The starting design is a 93-residue minibinder that lays two helices against a thioredoxin-like fold domain-containing protein from Magnetospirillum.

Target sequence: MKPTVAAFALALLAAWPAAAAEPALPPPVLAEDGFYHPDWFLVSFMDLKEDAEQAAKAGKRLAMVVEQRGCGACKRVHEVNLRDPRVTTYLKAHYQLLQIDLYGSREITDIDGQVLSEKDYAKKLGVRATPTILFFDEIPKGGGPQALAWKQVGYLAPEPFVNAFAFVRTKGYAGQKEPDFLAWMKGPAEKVKLP

Starting binder sequence: MSEAERRAVLRAALRLSRHYRSPVNNLGLSDEKFREFSSRFVEHMRAYLEEAGEYTPEAQRLLAKFKSHADAVEVDAVLGVLDDIMRYVEERL

The two are predicted to dock like this:
Amino acid sequence: MKPTVAAFALALLAAWPAAAAEPALPPPVLAEDGFYHPDWFLVSFMDLKEDAEQAAKAGKRLAMVVEQRGCGACKRVHEVNLRDPRVTTYLKAHYQLLQIDLYGSREITDIDGQVLSEKDYAKKLGVRATPTILFFDEIPKGGGPQALAWKQVGYLAPEPFVNAFAFVRTKGYAGQKEPDFLAWMKGPAEKVKLP
Amino acid sequence: MSEAERRAVLRAALRLSRHYRSPVNNLGLSDEKFREFSSRFVEHMRAYLEEAGEYTPEAQRLLAKFKSHADAVEVDAVLGVLDDIMRYVEERL
Repeated sequence: MKPTVAAFALALLAAWPAAAAEPALPPPVLAEDGFYHPDWFLVSFMDLKEDAEQAAKAGKRLAMVVEQRGCGACKRVHEVNLRDPRVTTYLKAHYQLLQIDLYGSREITDIDGQVLSEKDYAKKLGVRATPTILFFDEIPKGGGPQALAWKQVGYLAPEPFVNAFAFVRTKGYAGQKEPDFLAWMKGPAEKVKLP
Repeated sequence: MSEAERRAVLRAALRLSRHYRSPVNNLGLSDEKFREFSSRFVEHMRAYLEEAGEYTPEAQRLLAKFKSHADAVEVDAVLGVLDDIMRYVEERL
């Protein structure tokens, strides 16, 4: 009579449900200023040294997304890439993302203490196209290009997009004069897979 | 500290204040985000005022009032105190 106690404990362990795929996030809302503002993007006082230090304290890396009004590729990042919860879960876990306007007038205090408009900061970093992601070093020590681990120019589809963040997070650029993301994507390093 | 250095610190305090106002007005911050962002403002403003030698009893009272309204999520009152803080800083440039 009754081998039932051990049997249903084992059945419970053998039958746990697979994690359900999460649905796409709600459509983004274009604000009156002509930008999309994900609620999880960094709310910054525009002091990059402080932002990088706070990211490091949280076990994260600072990255900056340079966008502009009427940018179709920027719209696609928000409407496609940032509607995938697997993308946003990875980005939220490992990055503090700051958005700037390629032609904006807000004052940025660079790592070196120089105060520049968003437009002049983007120019200092040689940004000419949007979207561009400026990936900072974990502990940036100089202003302008010296602060960067990598500058990723242009639109990437969701899987290469999230892997650009993985490339920098895992220091796949280390020891390279010029970061080679394409070679890293082809190489043996573990990638973030999107279904 | 030189007069030029002191004015640079007070200008940084005014930049901080402008960078506080814009997200509060435009981004629809949750109560938790608003409280967190407001606490960061108080911490940084205090540090600037201390560095400039302007963390007077009046400044302390203004920041305490700011913090009290922010903890209660009284956004319009917070922005009113922000105006008072900016005026306090401007008068000392």

The binder's Leu16, His19 and Tyr20 in the first helix, and Phe37, Arg40, Phe41 and His44 in the second, surround Phe45 in a target loop. Binder Pro23 and Phe37 cover the nearby target Val43. To one side, binder Arg15 and Arg18 reach the target's strands, where Arg18 forms a salt bridge with Glu107. All structures and outcomes described here come from computation rather than experiment.

## Candidate 1: position 33

In comparison to the starting design, the binder carrying Lys33→Arg shows essentially no change in predicted affinity. The lysine, in the second helix, only grazes target Asp39, Trp40 and Phe41. Arginine hydrogen bonds to the backbone of target Asp39 and Phe41, yet these bonds bring no evident benefit, and the starting design remains the working design.

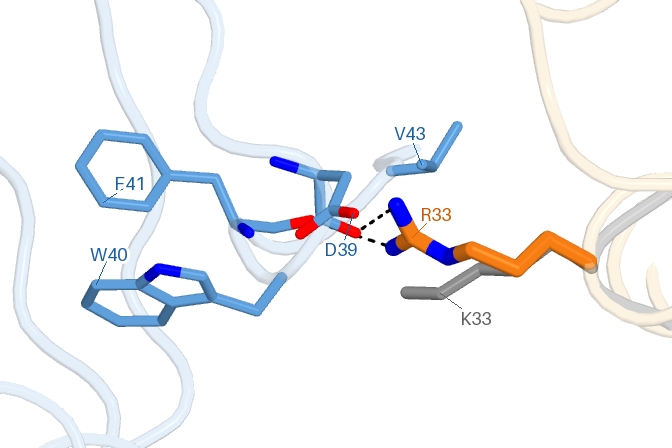
Lys33→Arg beside target Asp39, Trp40 and Phe41, with the old side chain gray, the new one orange and target residues blue. In every panel, a dashed line is a polar contact in that particular model; the text counts only contacts that most of the models share.

## Candidate 2: positions 33 and 37

As long as Lys33→Ala and Phe37→Tyr are included, the binder is predicted to underperform the working design. Alanine gives up the lysine's faint contacts, while tyrosine lies against target Val43 and Phe45 as phenylalanine did. Binder Leu27 also reaches target Val43. These contacts do not clearly explain the loss, and the pair is discarded.

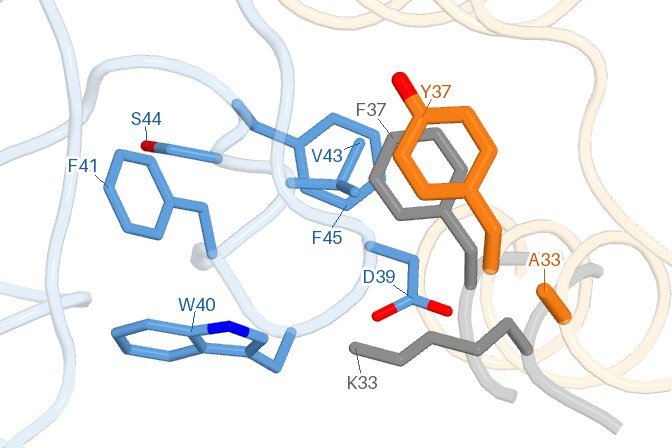
Lys33→Ala and Phe37→Tyr with target Asp39 to Phe41 and Val43 to Phe45.

## Candidate 3: position 37

Should the binder carry Phe37→Tyr alone, its predicted affinity falls sharply. The ring still meets target Val43 and Phe45, so the contacts offer no explanation. One possibility is that the added hydroxyl is poorly accommodated in this nonpolar setting, which could also account for the previous candidate. Phe37 stays.

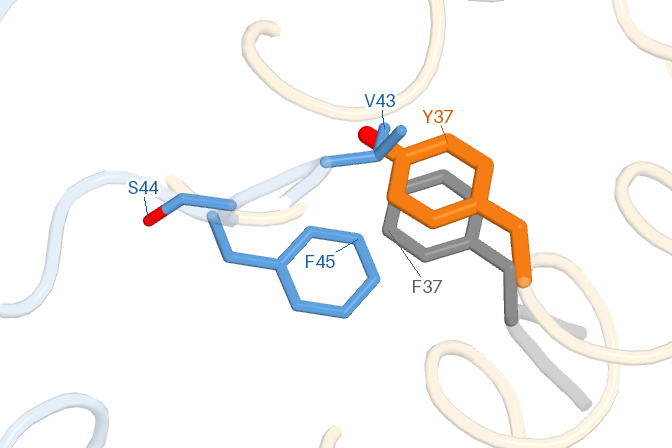
Phe37→Tyr with target Val43, Ser44 and Phe45.

## Candidate 4: positions 15 and 20

Combining Arg15→Glu and Tyr20→Met is predicted to be highly detrimental to binding. Originally, Arg15 rests on target Glu107 and Val115, and Tyr20 on target Phe45. The candidate cannot be placed reliably on the target, so its contacts are unknown. An acid near Glu107 and the loss of an aromatic neighbour for Phe45 are both plausible causes, and neither replacement is kept.

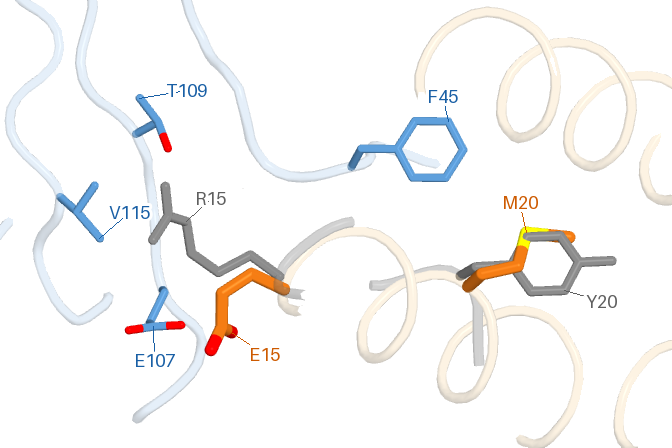
Arg15→Glu and Tyr20→Met, laid onto the earlier design's pose, with target Phe45, Glu107, Thr109 and Val115.

## Candidate 5: position 19

In comparison to the working design, the binder carrying His19→Arg shows a gain in predicted affinity. Histidine touches target Phe45, Met46 and Glu107 and hydrogen bonds to the Glu107 backbone. Arginine instead bonds to the backbone of Phe45 and Met46 and to Thr109, and forms a salt bridge with Glu107 while still lying against Phe45.

This network ties together the target's loop and strand, which probably explains the gain. Elsewhere, binder Leu29 settles onto target Val43, while binder Arg15 loosens its hold on Glu107 and Val115. The candidate becomes the working design.

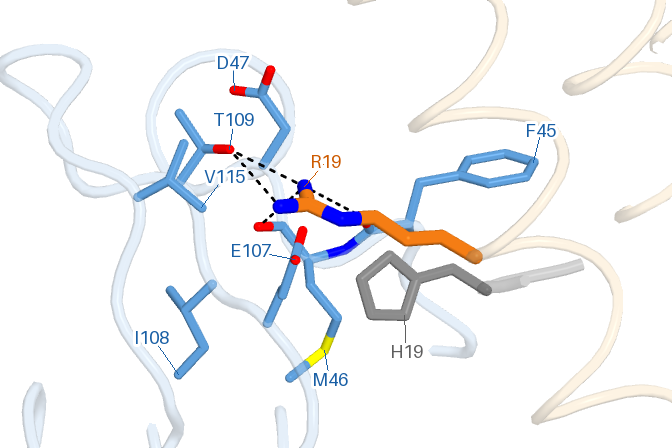
His19→Arg among target Phe45, Met46, Glu107 and Thr109.

## Candidate 6: position 15

With Arg15→Gly included, the binder is expected to underperform the working design. Arg15 now only brushes target Glu107, Thr109 and Val115, and glycine makes no lasting contact. Even a loosely placed arginine may help by holding positive charge near Glu107, and glycine may also destabilize the first helix. Arg15 is retained.

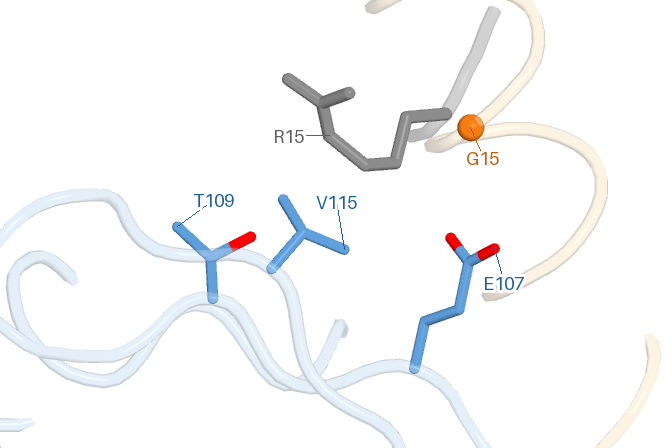
Arg15→Gly with target Glu107, Thr109 and Val115.

## Candidate 7: positions 19 and 37

Should the binder carry Arg19→Tyr and Phe37→Met, its predicted affinity drops steeply. The pair removes both the arginine's polar network and the ring covering target Val43 and Phe45. No dependable arrangement of the complex emerges, so the damage cannot be traced to either position. The working design is unchanged.

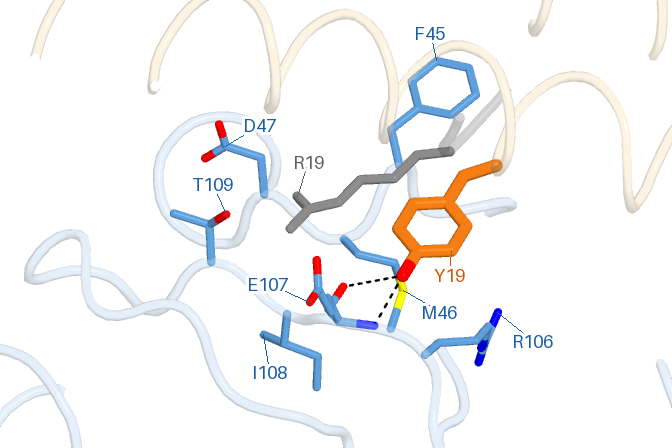
Arg19→Tyr with target Phe45, Met46, Glu107 and Thr109.

## Candidate 8: position 16

Leu16→Met is likely neutral for predicted binding, relative to the working design. Both side chains rest against target Phe45 from the first helix. The position appears to need only a nonpolar surface of about this size, whether branched or straight. Leu16 stays.

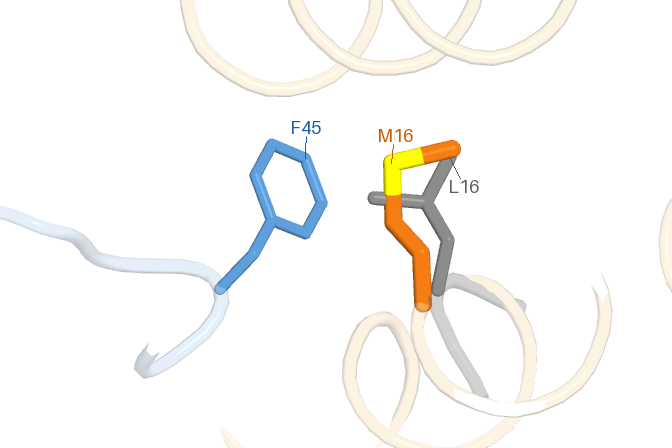
Leu16→Met beside target Phe45.

## Candidate 9: positions 19 and 37

In comparison to the working design, the binder carrying Arg19→Leu and Phe37→Val shows a loss of predicted affinity. Leucine touches target Phe45, Met46 and Arg106 but cannot supply the arginine's hydrogen bonds or salt bridge. Valine still reaches target Val43 and Phe45, though with a smaller side chain.

Binder Arg15 returns to Glu107 and Val115, while binder Leu29 leaves Val43 and binder His44 no longer lies against Phe45. Lost polar bonds and thinner packing may both contribute, and the pair is dropped.

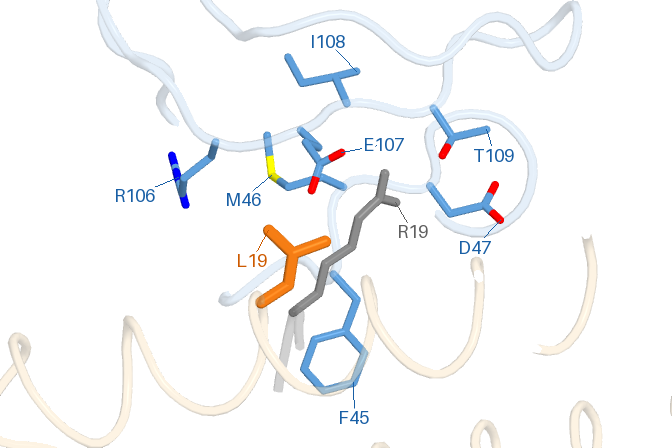
Arg19→Leu with target Phe45, Met46, Arg106 and Glu107.

## Candidate 10: positions 19 and 40

As long as Arg19→Leu and Arg40→Asn are included, the binder is predicted to trail the working design. Of the arginine's partners, Leu19 keeps only target Phe45. Arg40, in the second helix, bonds to the target's Val43 backbone and lies along Phe45, whereas the shorter asparagine merely skims Phe45.

Binder Arg15 again returns to Glu107 and Val115, binder Lys33 bonds to the target's Asp39 backbone, and binder Leu29 leaves Val43. Both replacements remove backbone hydrogen bonds, so either could be responsible. Neither is carried forward.

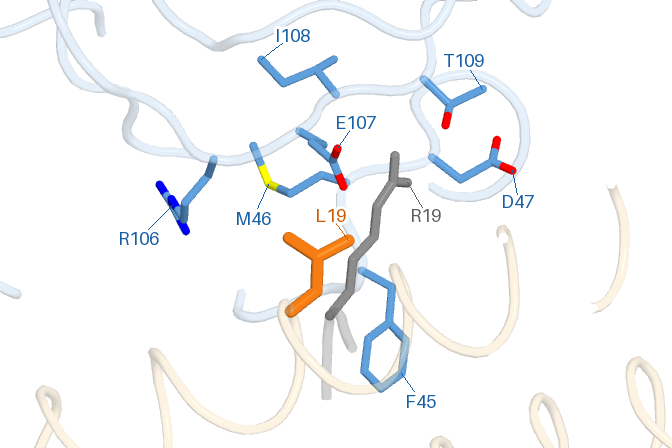
Arg19→Leu with target Phe45, Met46 and Glu107.

## Candidate 11: position 48

Should the binder carry Tyr48→Lys, its predicted affinity holds steady. Neither side chain makes a persistent contact with the target from this part of the second helix, which presumably explains why so different a residue is tolerated. The working design keeps Tyr48.

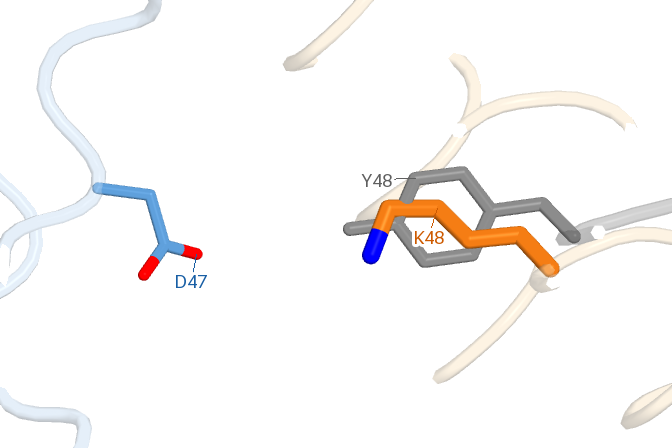
Tyr48→Lys with target Asp47.

## Candidate 12: position 15

Arg15→Tyr is predicted to be strongly detrimental to binding. Tyrosine sits against target Glu107, which the arginine only brushes, so closer contact is not enough. As with glycine, the positive charge is gone, and a rigid ring may additionally fit poorly against the strands. The replacement is rejected.

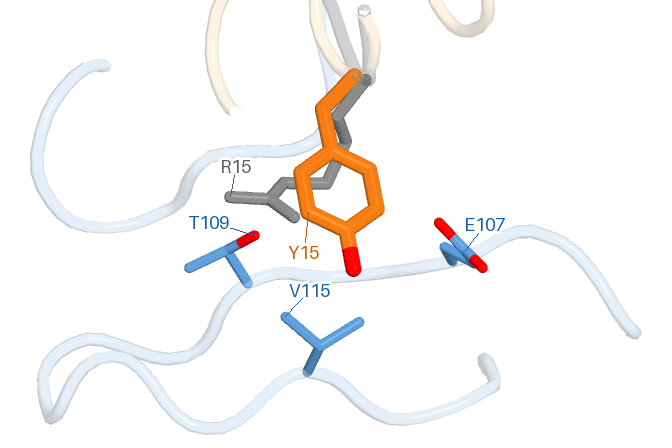
Arg15→Tyr with target Glu107, Thr109 and Val115.

## Candidate 13: position 41

In comparison to the working design, the binder carrying Phe41→Ser shows weaker predicted binding. Serine still touches target Phe45, but a small polar side chain probably shields that ring less well than phenylalanine does. Binder Phe41 is retained.

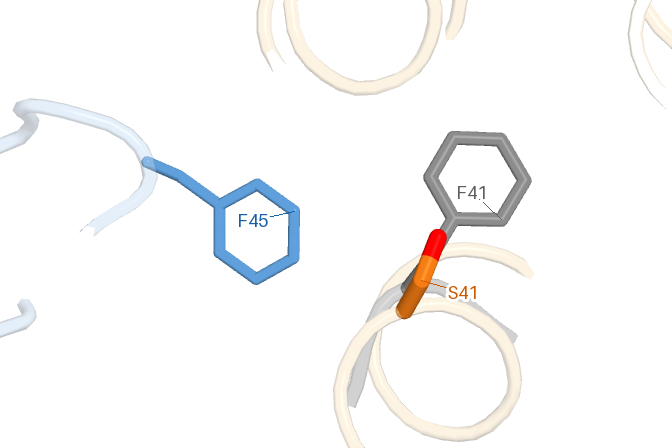
Binder Phe41→Ser beside target Phe45.

## Candidate 14: positions 15 and 40

With Arg15→Glu and Arg40→Ser included, the binder is expected to fall far behind the working design. Glu15 brings a negative charge close to target Glu107. Ser40 loses the bond to the target's Val43 backbone and makes only glancing contact with Phe45.

Binder Arg19 also loses its salt bridge to Glu107 and its bond to the Met46 backbone, although binder Phe37 gains contact with target Ser44. Repulsion would fit the other results at position 15, but its share cannot be separated from that of Ser40. Both replacements are discarded.

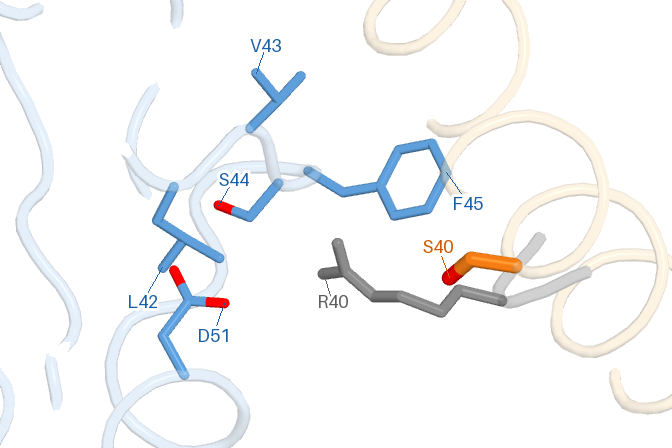
Arg40→Ser with target Val43, Ser44 and Phe45.

## Candidate 15: position 19

Should the binder carry Arg19→Asn, its predicted affinity rises. Asparagine gives up the salt bridge and the bonds to target Met46 and Thr109. It instead hydrogen bonds to the backbone of both Phe45 and Glu107, while nestling against Phe45 and Met46. Binder Arg15 now settles on Glu107 and Val115 and bonds to Thr109.

The compact amide seems to link loop and strand while leaving room for Arg15. Room alone is probably insufficient, since Arg15 also rests there alongside histidine or leucine, neither of which bonds to the Phe45 backbone. Asn19 enters the working design.

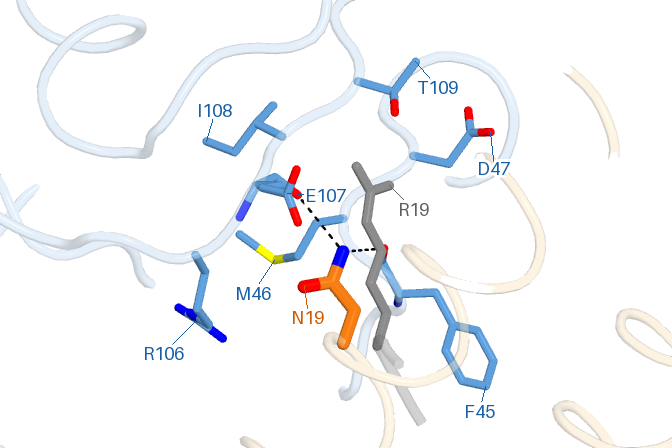
Arg19→Asn among target Phe45, Met46, Glu107 and Thr109.

## Candidate 16: positions 33 and 39

Together, Lys33→Arg and Ser39→Ala are predicted to be beneficial for binding. Where lysine only grazes target Asp39, arginine bonds to the backbone of target Asp39 and Phe41. Binder position 39 has no stable target contact before or after, although alanine may steady the second helix.

The same arginine bonds brought no gain in the starting design, so the improvement could come from the alanine, the combination or the changed background. Both replacements are kept.

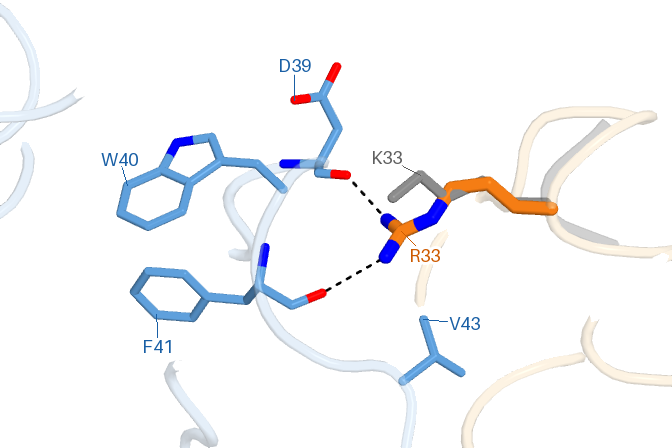
Lys33→Arg with target Asp39, Trp40 and Phe41.

## The final design and the target's preferences

The best design overall carries His19→Asn, Lys33→Arg and Ser39→Ala. It is predicted to bind far better than the starting design, with a confidently modelled interface.

Final binder sequence: MSEAERRAVLRAALRLSRNYRSPVNNLGLSDERFREFSARFVEHMRAYLEEAGEYTPEAQRLLAKFKSHADAVEVDAVLGVLDDIMRYVEERL

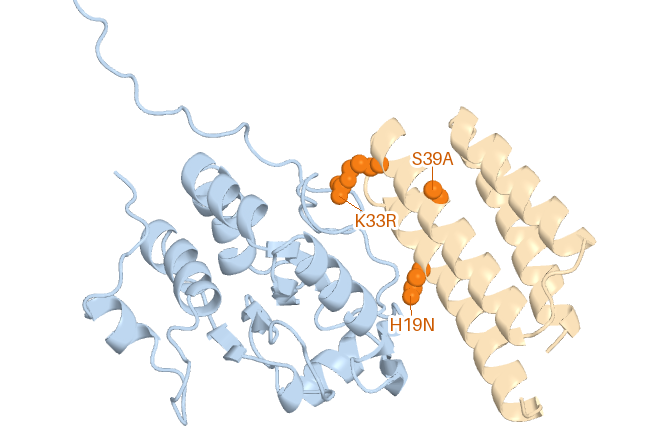
The final complex, with the target pale blue, the binder pale orange and the side chains that differ from the start as orange spheres.

The predictions favor a nonpolar enclosure for target Phe45 and Val43. Phenylalanine is preferred at binder positions 37 and 41, while leucine or methionine serves at 16. Binder Tyr20, Pro23, Leu27 and Leu29 complete this cover, though their individual contributions are untested.

Around it, the predictions favor hydrogen bonds to the target's backbone, best supplied at binder position 19 by asparagine, with arginine next. Binder Arg40 and Arg33 add such bonds along the loop, without isolated evidence of benefit. Near target Glu107, arginine is favored at binder position 15, beside the salt bridge from Arg18, while binder His44 bonds to target Glu50.

The replacements to avoid, according to the predictions, are tyrosine at binder position 37, serine at 41, and glycine or tyrosine at 15. Glutamate at 15, leucine or tyrosine at 19, and short side chains at 40 are also suspect, although they fare poorly only in paired replacements and were never tried alone.